# Editing a minibinder against a beta-ketoacyl synthase III domain protein

The starting design is a helical minibinder of 71 residues, and its target is a beta-ketoacyl-[acyl-carrier-protein] synthase III N-terminal domain-containing protein. All structures and outcomes here are computed predictions, plausible but untested by experiment.

Target sequence: MTSDYEEVGIGSFACTFGDLECKPEDIPDFDALWQAVSPGTDFAVMGCATFRKMSGQAEEYVVDAIRRTLLGAVVSPQDIDHIVFATSDPTLALLSHDFAVRVLDAVGLVGCVPHVLSYQRCCSSLTALRYGRQLFSDPYVANVVVVGLDFTPDDRDRVRTYAVFGDAAASCLLTRRDPGRVRLVSSAIQVDVDGLRGRDSIMSRKKVADSALSSVLHASGRQLEQITKVFAANLHQPLTLFNAAAAGFQPDKLHFADTLSAYGHCGNCDWMINLVDYHERFGILPGELYLAQASAQGFYACGLLEGSVS

Starting binder: MSLIDNTIYFTYQLFVHASDEEDREFLLELLYYFMGLSDNPDVIKEIKERIEDTLENDDFIGDDDYLSYLY

Backbone model:
Amino acid sequence: MTSDYEEVGIGSFACTFGDLECKPEDIPDFDALWQAVSPGTDFAVMGCATFRKMSGQAEEYVVDAIRRTLLGAVVSPQDIDHIVFATSDPTLALLSHDFAVRVLDAVGLVGCVPHVLSYQRCCSSLTALRYGRQLFSDPYVANVVVVGLDFTPDDRDRVRTYAVFGDAAASCLLTRRDPGRVRLVSSAIQVDVDGLRGRDSIMSRKKVADSALSSVLHASGRQLEQITKVFAANLHQPLTLFNAAAAGFQPDKLHFADTLSAYGHCGNCDWMINLVDYHERFGILPGELYLAQASAQGFYACGLLEGSVS
Amino acid sequence: MSLIDNTIYFTYQLFVHASDEEDREFLLELLYYFMGLSDNPDVIKEIKERIEDTLENDDFIGDDDYLSYLY
Repeated sequence: MTSDYEEVGIGSFACTFGDLECKPEDIPDFDALWQAVSPGTDFAVMGCATFRKMSGQAEEYVVDAIRRTLLGAVVSPQDIDHIVFATSDPTLALLSHDFAVRVLDAVGLVGCVPHVLSYQRCCSSLTALRYGRQLFSDPYVANVVVVGLDFTPDDRDRVRTYAVFGDAAASCLLTRRDPGRVRLVSSAIQVDVDGLRGRDSIMSRKKVADSALSSVLHASGRQLEQITKVFAANLHQPLTLFNAAAAGFQPDKLHFADTLSAYGHCGNCDWMINLVDYHERFGILPGELYLAQASAQGFYACGLLEGSVS
Repeated sequence: MSLIDNTIYFTYQLFVHASDEEDREFLLELLYYFMGLSDNPDVIKEIKERIEDTLENDDFIGDDDYLSYLY
């Protein structure tokens, strides 16, 4: 382990949710939508009470999240070397010409190189975190912003078999100058091509998750039992517990239920939302281990995070 | 009804709808795992009886669409 001042710290997490608070049951034709995706299960047990909807342009919420990250870190926009945008839906990355330019201009990110990752669906922001950390192989890189964005333009598309979708942007700073809130100890993004084709099984999905977790634990020399909390995806409550058990986590290791209730599934933003919520309620403690995780059809991603010592 | 009990019912639905034998065996392991976490003896009794009936009578639905509820 190198000096803490030479490691990349990750901090100043900021979440900007849609400005409108909505109930899933108030979506037009909700009963028909739920009946079409449900196996006859009562919606009330799925755990989402409300979701947030963006009434404005998505870039406004991204800009707000980035500004709050930079303010919290006390970092000038001119000192940001790279920004990595992440979204679950690659078609959303094309919603407007010059999206990146408008964000760079609005924040004042002069000289900042923009990147976008979206092919990993809800795993895209963890991929962006891994990618952003690797940019520090260039010794002149001092500051990188990672920002996730997910939103659903049509409310009729929010109710899915696995989740109720809400709108959010989530941002953090990777930096050499500050230990941050956490450091990334190890990460893995695993793909199953048969799963991408919809030709998988529960066991094949478990094998992908096991491979990712084994890789993260082996690379770090850590054991599964050392993880204090998992920042899980905000899928339907029974499904999130099912997926956690398949990966070897007891229910009391998960942190997701309160944010699922308030915000629904915010795509690739969920792990940051849950990290922020956990820190606000309980505090991320120095040296303790946390697991950020995300899943999507054909993908599983996780990042092992350690509370920063400072 | 508790979140653990809801998860038991969810997992049981997957178990009876699963068409793949290896998936069925794993789902059964998870069912017993979650039942071990439940503090509701009525749910545990109900689900154990349903499992026994399903296994004894080979009464699986066997729906190839069961994976649509997972992510």

The binder's first two helices lie across a largely hydrophobic target surface that includes Ile202, Pro238, Leu241, Phe242 and Ala245. At one edge, binder Asp23 hydrogen bonds to the target backbone. The fourth helix and a short tail reach the target loops around Thr161, Tyr162 and Gln297.

Each design below edits the baseline, meaning the best design so far.

## N6Q and Y69E

Binder Asn6 rests against target Val45, and binder Tyr69 against target Pro39 and Thr161. What happens when they become glutamine and glutamate?

The pair is predicted to be advantageous and becomes the baseline. Gln6 still meets Val45, while Glu69 gives up Pro39 and makes a backbone hydrogen bond to Thr161. Binder Tyr71 gains a hydrogen bond to target Asp200, though some contacts elsewhere disappear. A resettled tail may help, but neither edit can be credited alone.

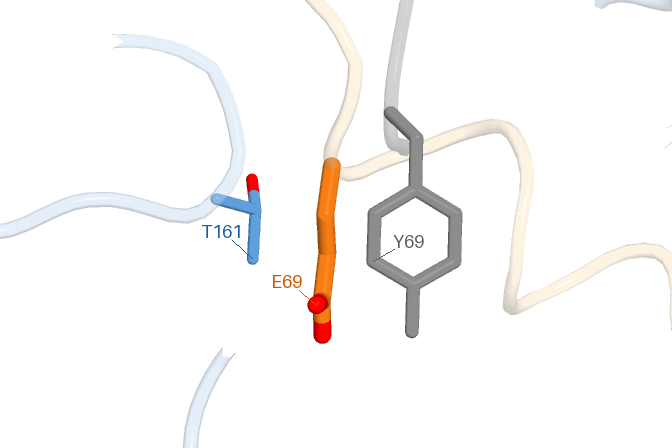
Y69E beside target Thr161, with the old side chain in gray (overlaid on the new pose), the new one in orange and the target in blue. Throughout, dashed lines are the polar contacts of just the one model drawn; the text goes by what most predictions agree on, which may be fewer bonds.

## T7G

Thr7, in the binder's first helix, sits against target Pro238. How does glycine fare in its place?

This edit is expected to reduce affinity and is dropped. Gly7 only grazes target Leu241, and binder Leu3 also loses touch with Pro238. Glycine probably leaves a gap, and its flexibility may weaken the helix.

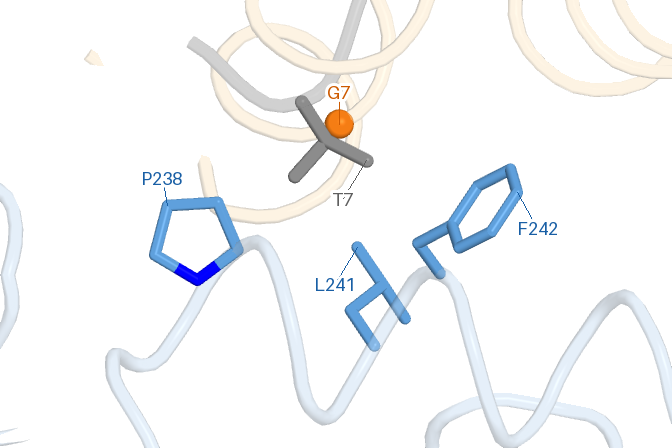
T7G with target Pro238, Leu241 and Phe242.

## L27G

In the binder's second helix, Leu27 touches target Ile202 and Phe242. What does removing its side chain do?

The loss is predicted to be tolerated, with no gain, so the baseline stands. Gly27 makes no lasting target contact, but binder Leu30 and Phe34 pick up target Ala246 and Leu241, respectively, which may compensate.

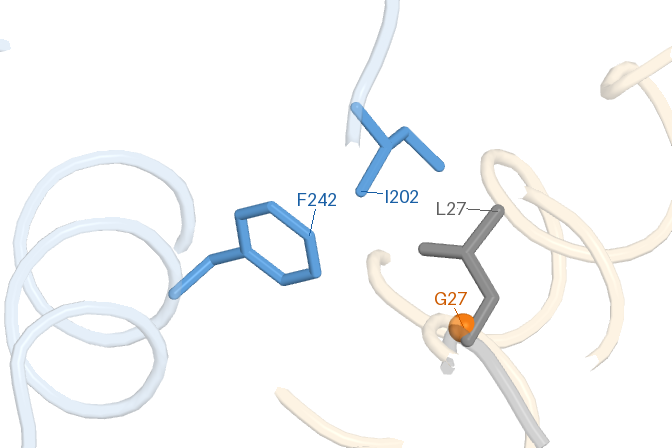
L27G with target Ile202 and Phe242.

## L30I

Binder Leu30 lies over target Phe242 and Ala245. Does switching to its isomer, isoleucine, matter?

The switch is expected to enhance affinity and is carried forward. Ile30 keeps both partners, and nearby binder Phe34 adds a contact with target Leu241. Branching closer to the backbone may let these hydrophobic side chains fit together more snugly.

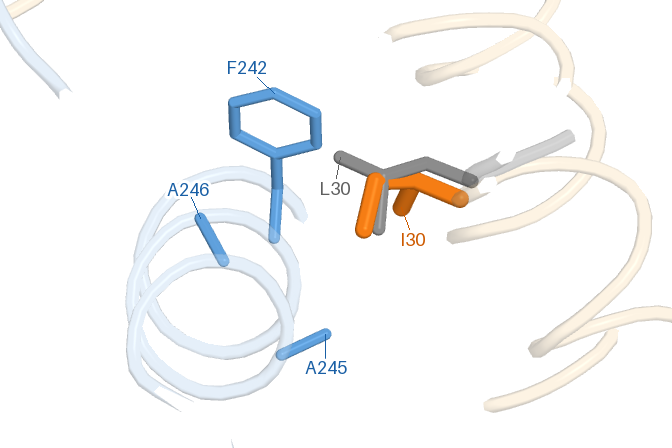
L30I with target Phe242, Ala245 and Ala246.

## Y33F

A turn farther along, binder Tyr33 leans on target Ala245. What if it loses its hydroxyl?

The edit is predicted to be neutral, and tyrosine stays. Phe33 retains Ala245 and also reaches target Gln250, suggesting that the ring is enough here.

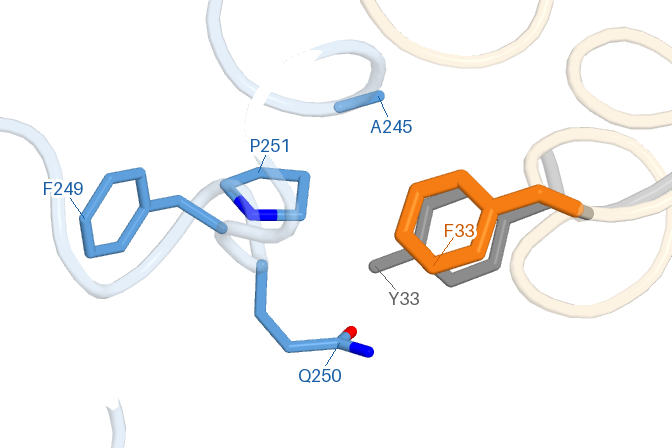
Y33F with target Ala245, Phe249, Gln250 and Pro251.

## E69W

Glu69, in the binder's fourth helix, makes a backbone hydrogen bond to target Thr161. How does a bulky tryptophan compare?

The two are about level by the score, so glutamate remains. Trp69 lies against target Pro39 and Thr161, as the original tyrosine does. A negative charge therefore seems unnecessary at this position.

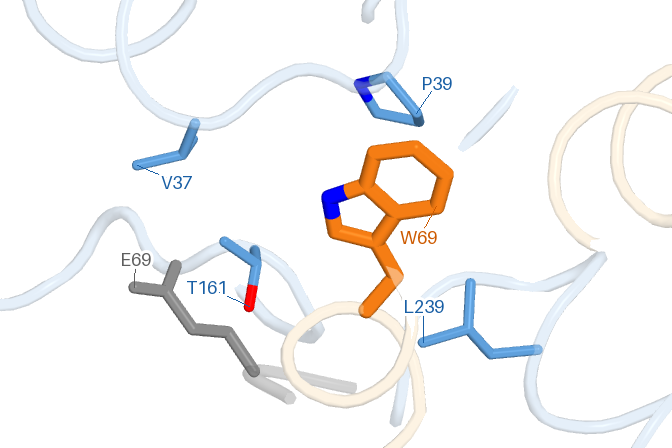
E69W, with the old binder overlaid on the new pose, near target Val37, Pro39, Thr161 and Leu239.

## S68A

Binder Ser68 only brushes target Gly198 and Arg205. What comes of trimming it to alanine?

Predicted affinity is essentially unchanged, and the edit is not kept. Ala68 makes a backbone hydrogen bond to Arg205, and the serine hydroxyl appears dispensable.

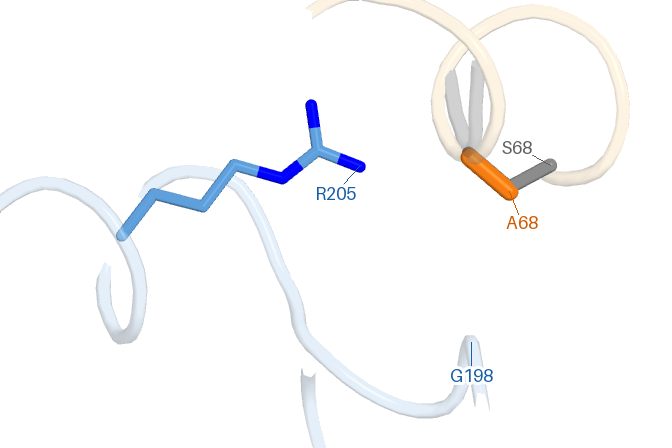
S68A with target Gly198 and Arg205.

## L28I and Y71K

Binder Leu28 has no persistent target contact, whereas the binder's last residue, Tyr71, hydrogen bonds to target Asp200 and touches Arg205, Ala296 and Gln297. What do isoleucine at 28 and lysine at 71 bring?

Together they are predicted to be neutral, leaving the baseline as it is. Ile28 remains off the interface, and Lys71 settles against target Tyr162. Binder Glu22 gains a salt bridge with target Lys207, which might offset the lost tyrosine contacts.

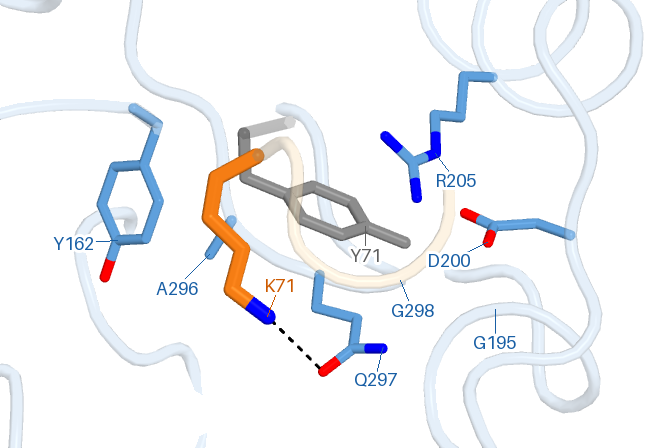
Y71K among target residues including Tyr162, Asp200, Arg205, Ala296 and Gln297.

## D23H

Binder Asp23 nestles against target Ser201 and Ile202 and hydrogen bonds to the backbone of Ile202 and Met203. What happens with histidine there?

The edit is predicted to be damaging, so aspartate stays. His23 touches Ser201 and Met203 but makes neither hydrogen bond. Backbone NH groups are exposed at the start of a helix, and a small carboxylate probably caps this target helix better than a histidine ring can.

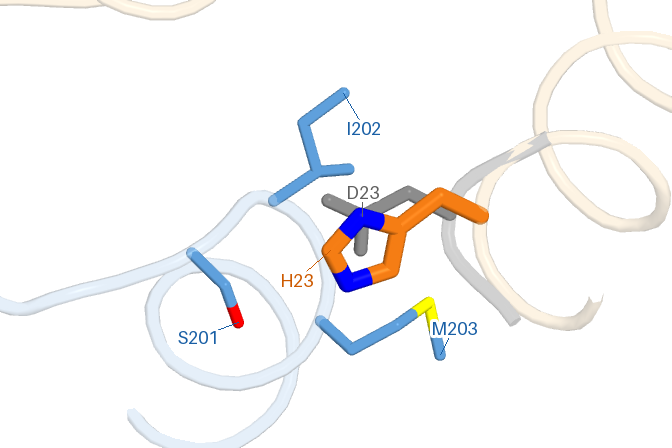
D23H with target Ser201, Ile202 and Met203.

## E22W and L67E

Binder Glu22 contacts target Met203, while binder Leu67 touches target Ile202 and makes a backbone hydrogen bond to Arg205. How does the design respond to tryptophan at 22 and glutamate at 67?

It is inferior by the score and is set aside. Trp22 hardly reaches Met203, and Glu67 stays against Ile202 without the Arg205 bond. Placing a charge against a hydrophobic side chain may be costly, though either edit could be responsible.

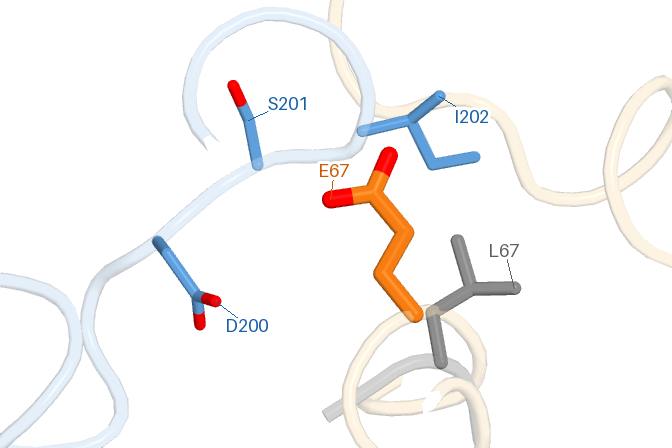
L67E with target Asp200, Ser201 and Ile202.

## Q6I and Q13M

In the binder's first helix, Gln6 touches target Val45, and Gln13 has no regular partner on the target. What if they become isoleucine and methionine?

The combination is predicted to be beneficial, and both edits join the baseline. Ile6 spans target Val45 and Pro238, while Met13 reaches target Pro39. Binder Phe10 loses its contact with target Phe242. Wider nonpolar coverage of the valine and prolines is a plausible reason for the gain, though each edit's share is unknown.

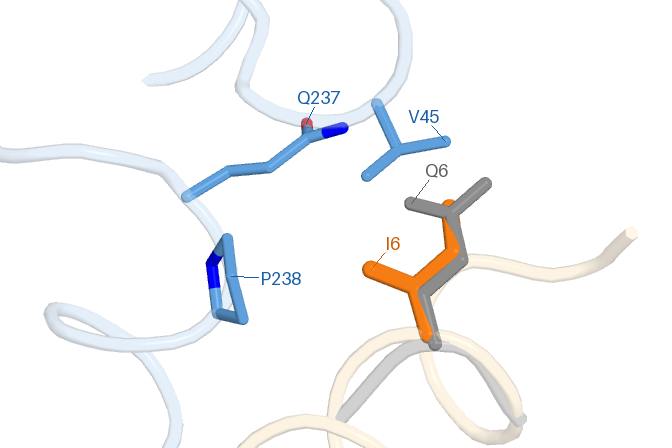
Q6I with target Val45, Gln237 and Pro238.

## Y71M

Binder Tyr71 now lies among target Tyr162, Ala296 and Gln297, with a backbone hydrogen bond to Ser295. How does flexible methionine compare?

It is predicted to be tolerated, but offers no advantage and is not adopted. Met71 trades those partners for target Arg205, suggesting that the tail has more than one acceptable resting place.

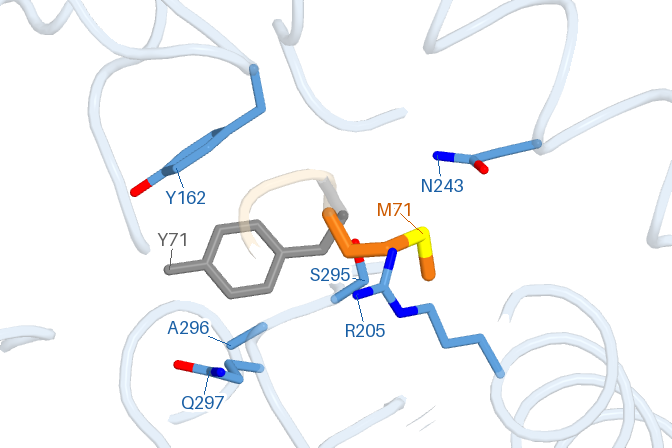
Y71M among target residues including Tyr162, Arg205, Ser295, Ala296 and Gln297.

## Y71D

What if the same binder tyrosine, with its contacts to target Tyr162 and Ser295 through Gln297, becomes aspartate?

This edit is predicted to be deleterious and is discarded. Asp71 keeps Tyr162 and Ala296 but loses Gln297 and the Ser295 bond, and binder Ser68 loses a backbone hydrogen bond to target Arg205. Methionine sheds tyrosine's contacts without penalty, so the likelier problem is a short, charged side chain that is costly to shield from water.

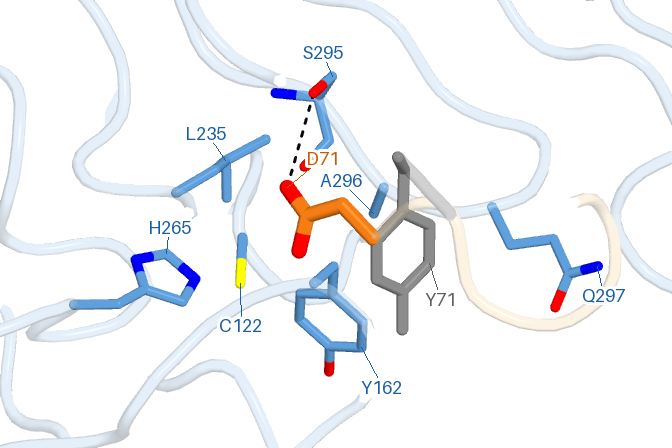
Y71D among target residues including Tyr162, Leu235, Ser295, Ala296 and Gln297.

## Y71W

And what does the larger ring of tryptophan do where binder Tyr71 meets target Tyr162, Ser295, Ala296 and Gln297?

It is expected to leave affinity about the same, so tyrosine stays. Trp71 holds on to Ala296 and Gln297 only, and the extra bulk apparently adds nothing useful.

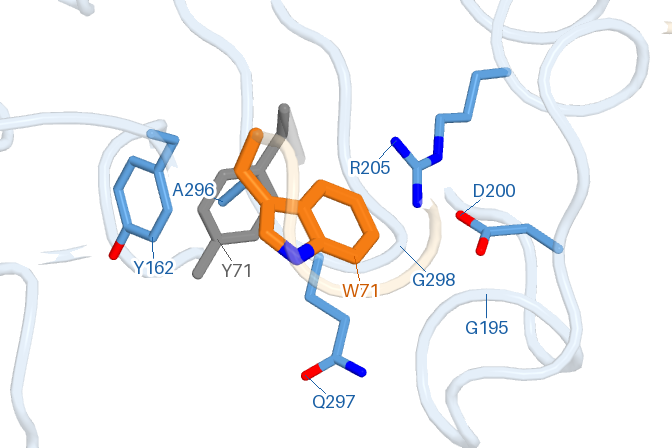
Y71W among target residues including Tyr162, Arg205, Ala296 and Gln297.

## I30K and L70D

Binder Ile30 covers target Phe242 and Ala245. Binder Leu70 touches target Thr161, Tyr162 and Leu239, with a backbone hydrogen bond to Arg205. What follows from lysine at 30 and aspartate at 70?

The pair is expected to reduce affinity, and neither edit is kept. Lys30 has the same partners as isoleucine. Asp70 forms a salt bridge with target Arg121 and a backbone hydrogen bond to Tyr162, but leaves Thr161, Leu239 and Arg205. The new polar bonds probably fail to repay the loss of hydrophobic side chains, although the two edits cannot be separated.

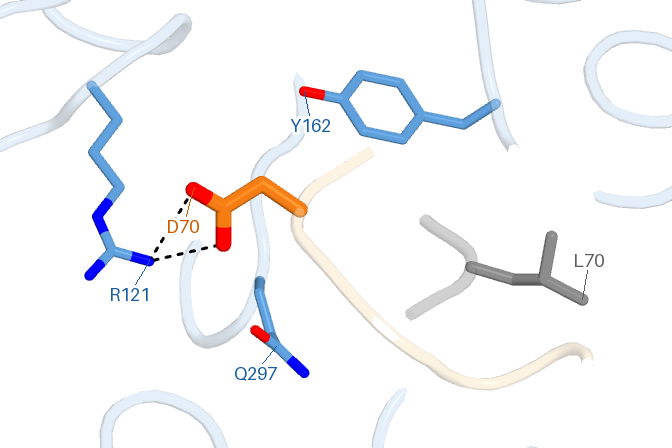
L70D, with the old binder overlaid on the new pose, near target Arg121, Tyr162 and Gln297.

## The final design: N6I, Q13M, L30I and Y69E

The best design is the baseline formed by adding Q6I and Q13M. It is far superior to the start by the score, and its interface is predicted with confidence.

Final binder: MSLIDITIYFTYMLFVHASDEEDREFLLEILYYFMGLSDNPDVIKEIKERIEDTLENDDFIGDDDYLSELY

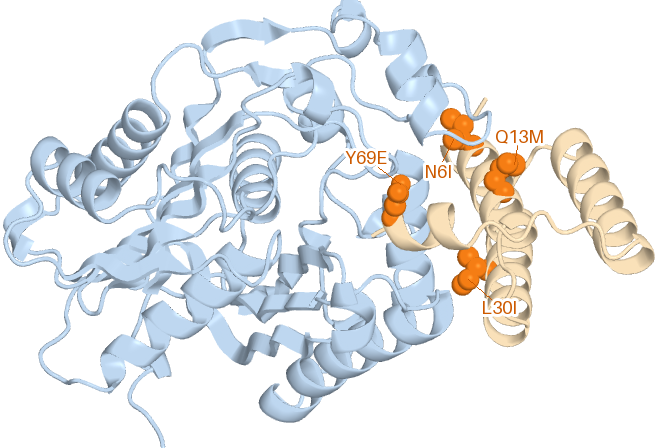
The whole final complex, with the target in pale blue, the binder in pale orange and side chains that differ from the start as orange spheres.

## What this target wants from a binder

The predictions favor hydrophobic coverage of the target surface from Pro238 to Ala246. On the binder, that means isoleucine over leucine at 30 and threonine over glycine at 7, alongside Phe10, Phe26 and Phe34, which line the interface but go untested. Nonpolar side chains at 6 and 13 are favored as a pair, facing target Val45, Pro238 and Pro39. The best supported polar feature is binder Asp23, bonded to the target backbone at Ile202 and Met203.

Binder positions 27, 33, 68 and 69 accept the single edits tried, and 71 accommodates long or aromatic side chains. The predictions disfavor histidine at 23, aspartate at 71, and the paired edits that put charges in place of binder Ile30, Leu67 or Leu70, even when a new salt bridge forms.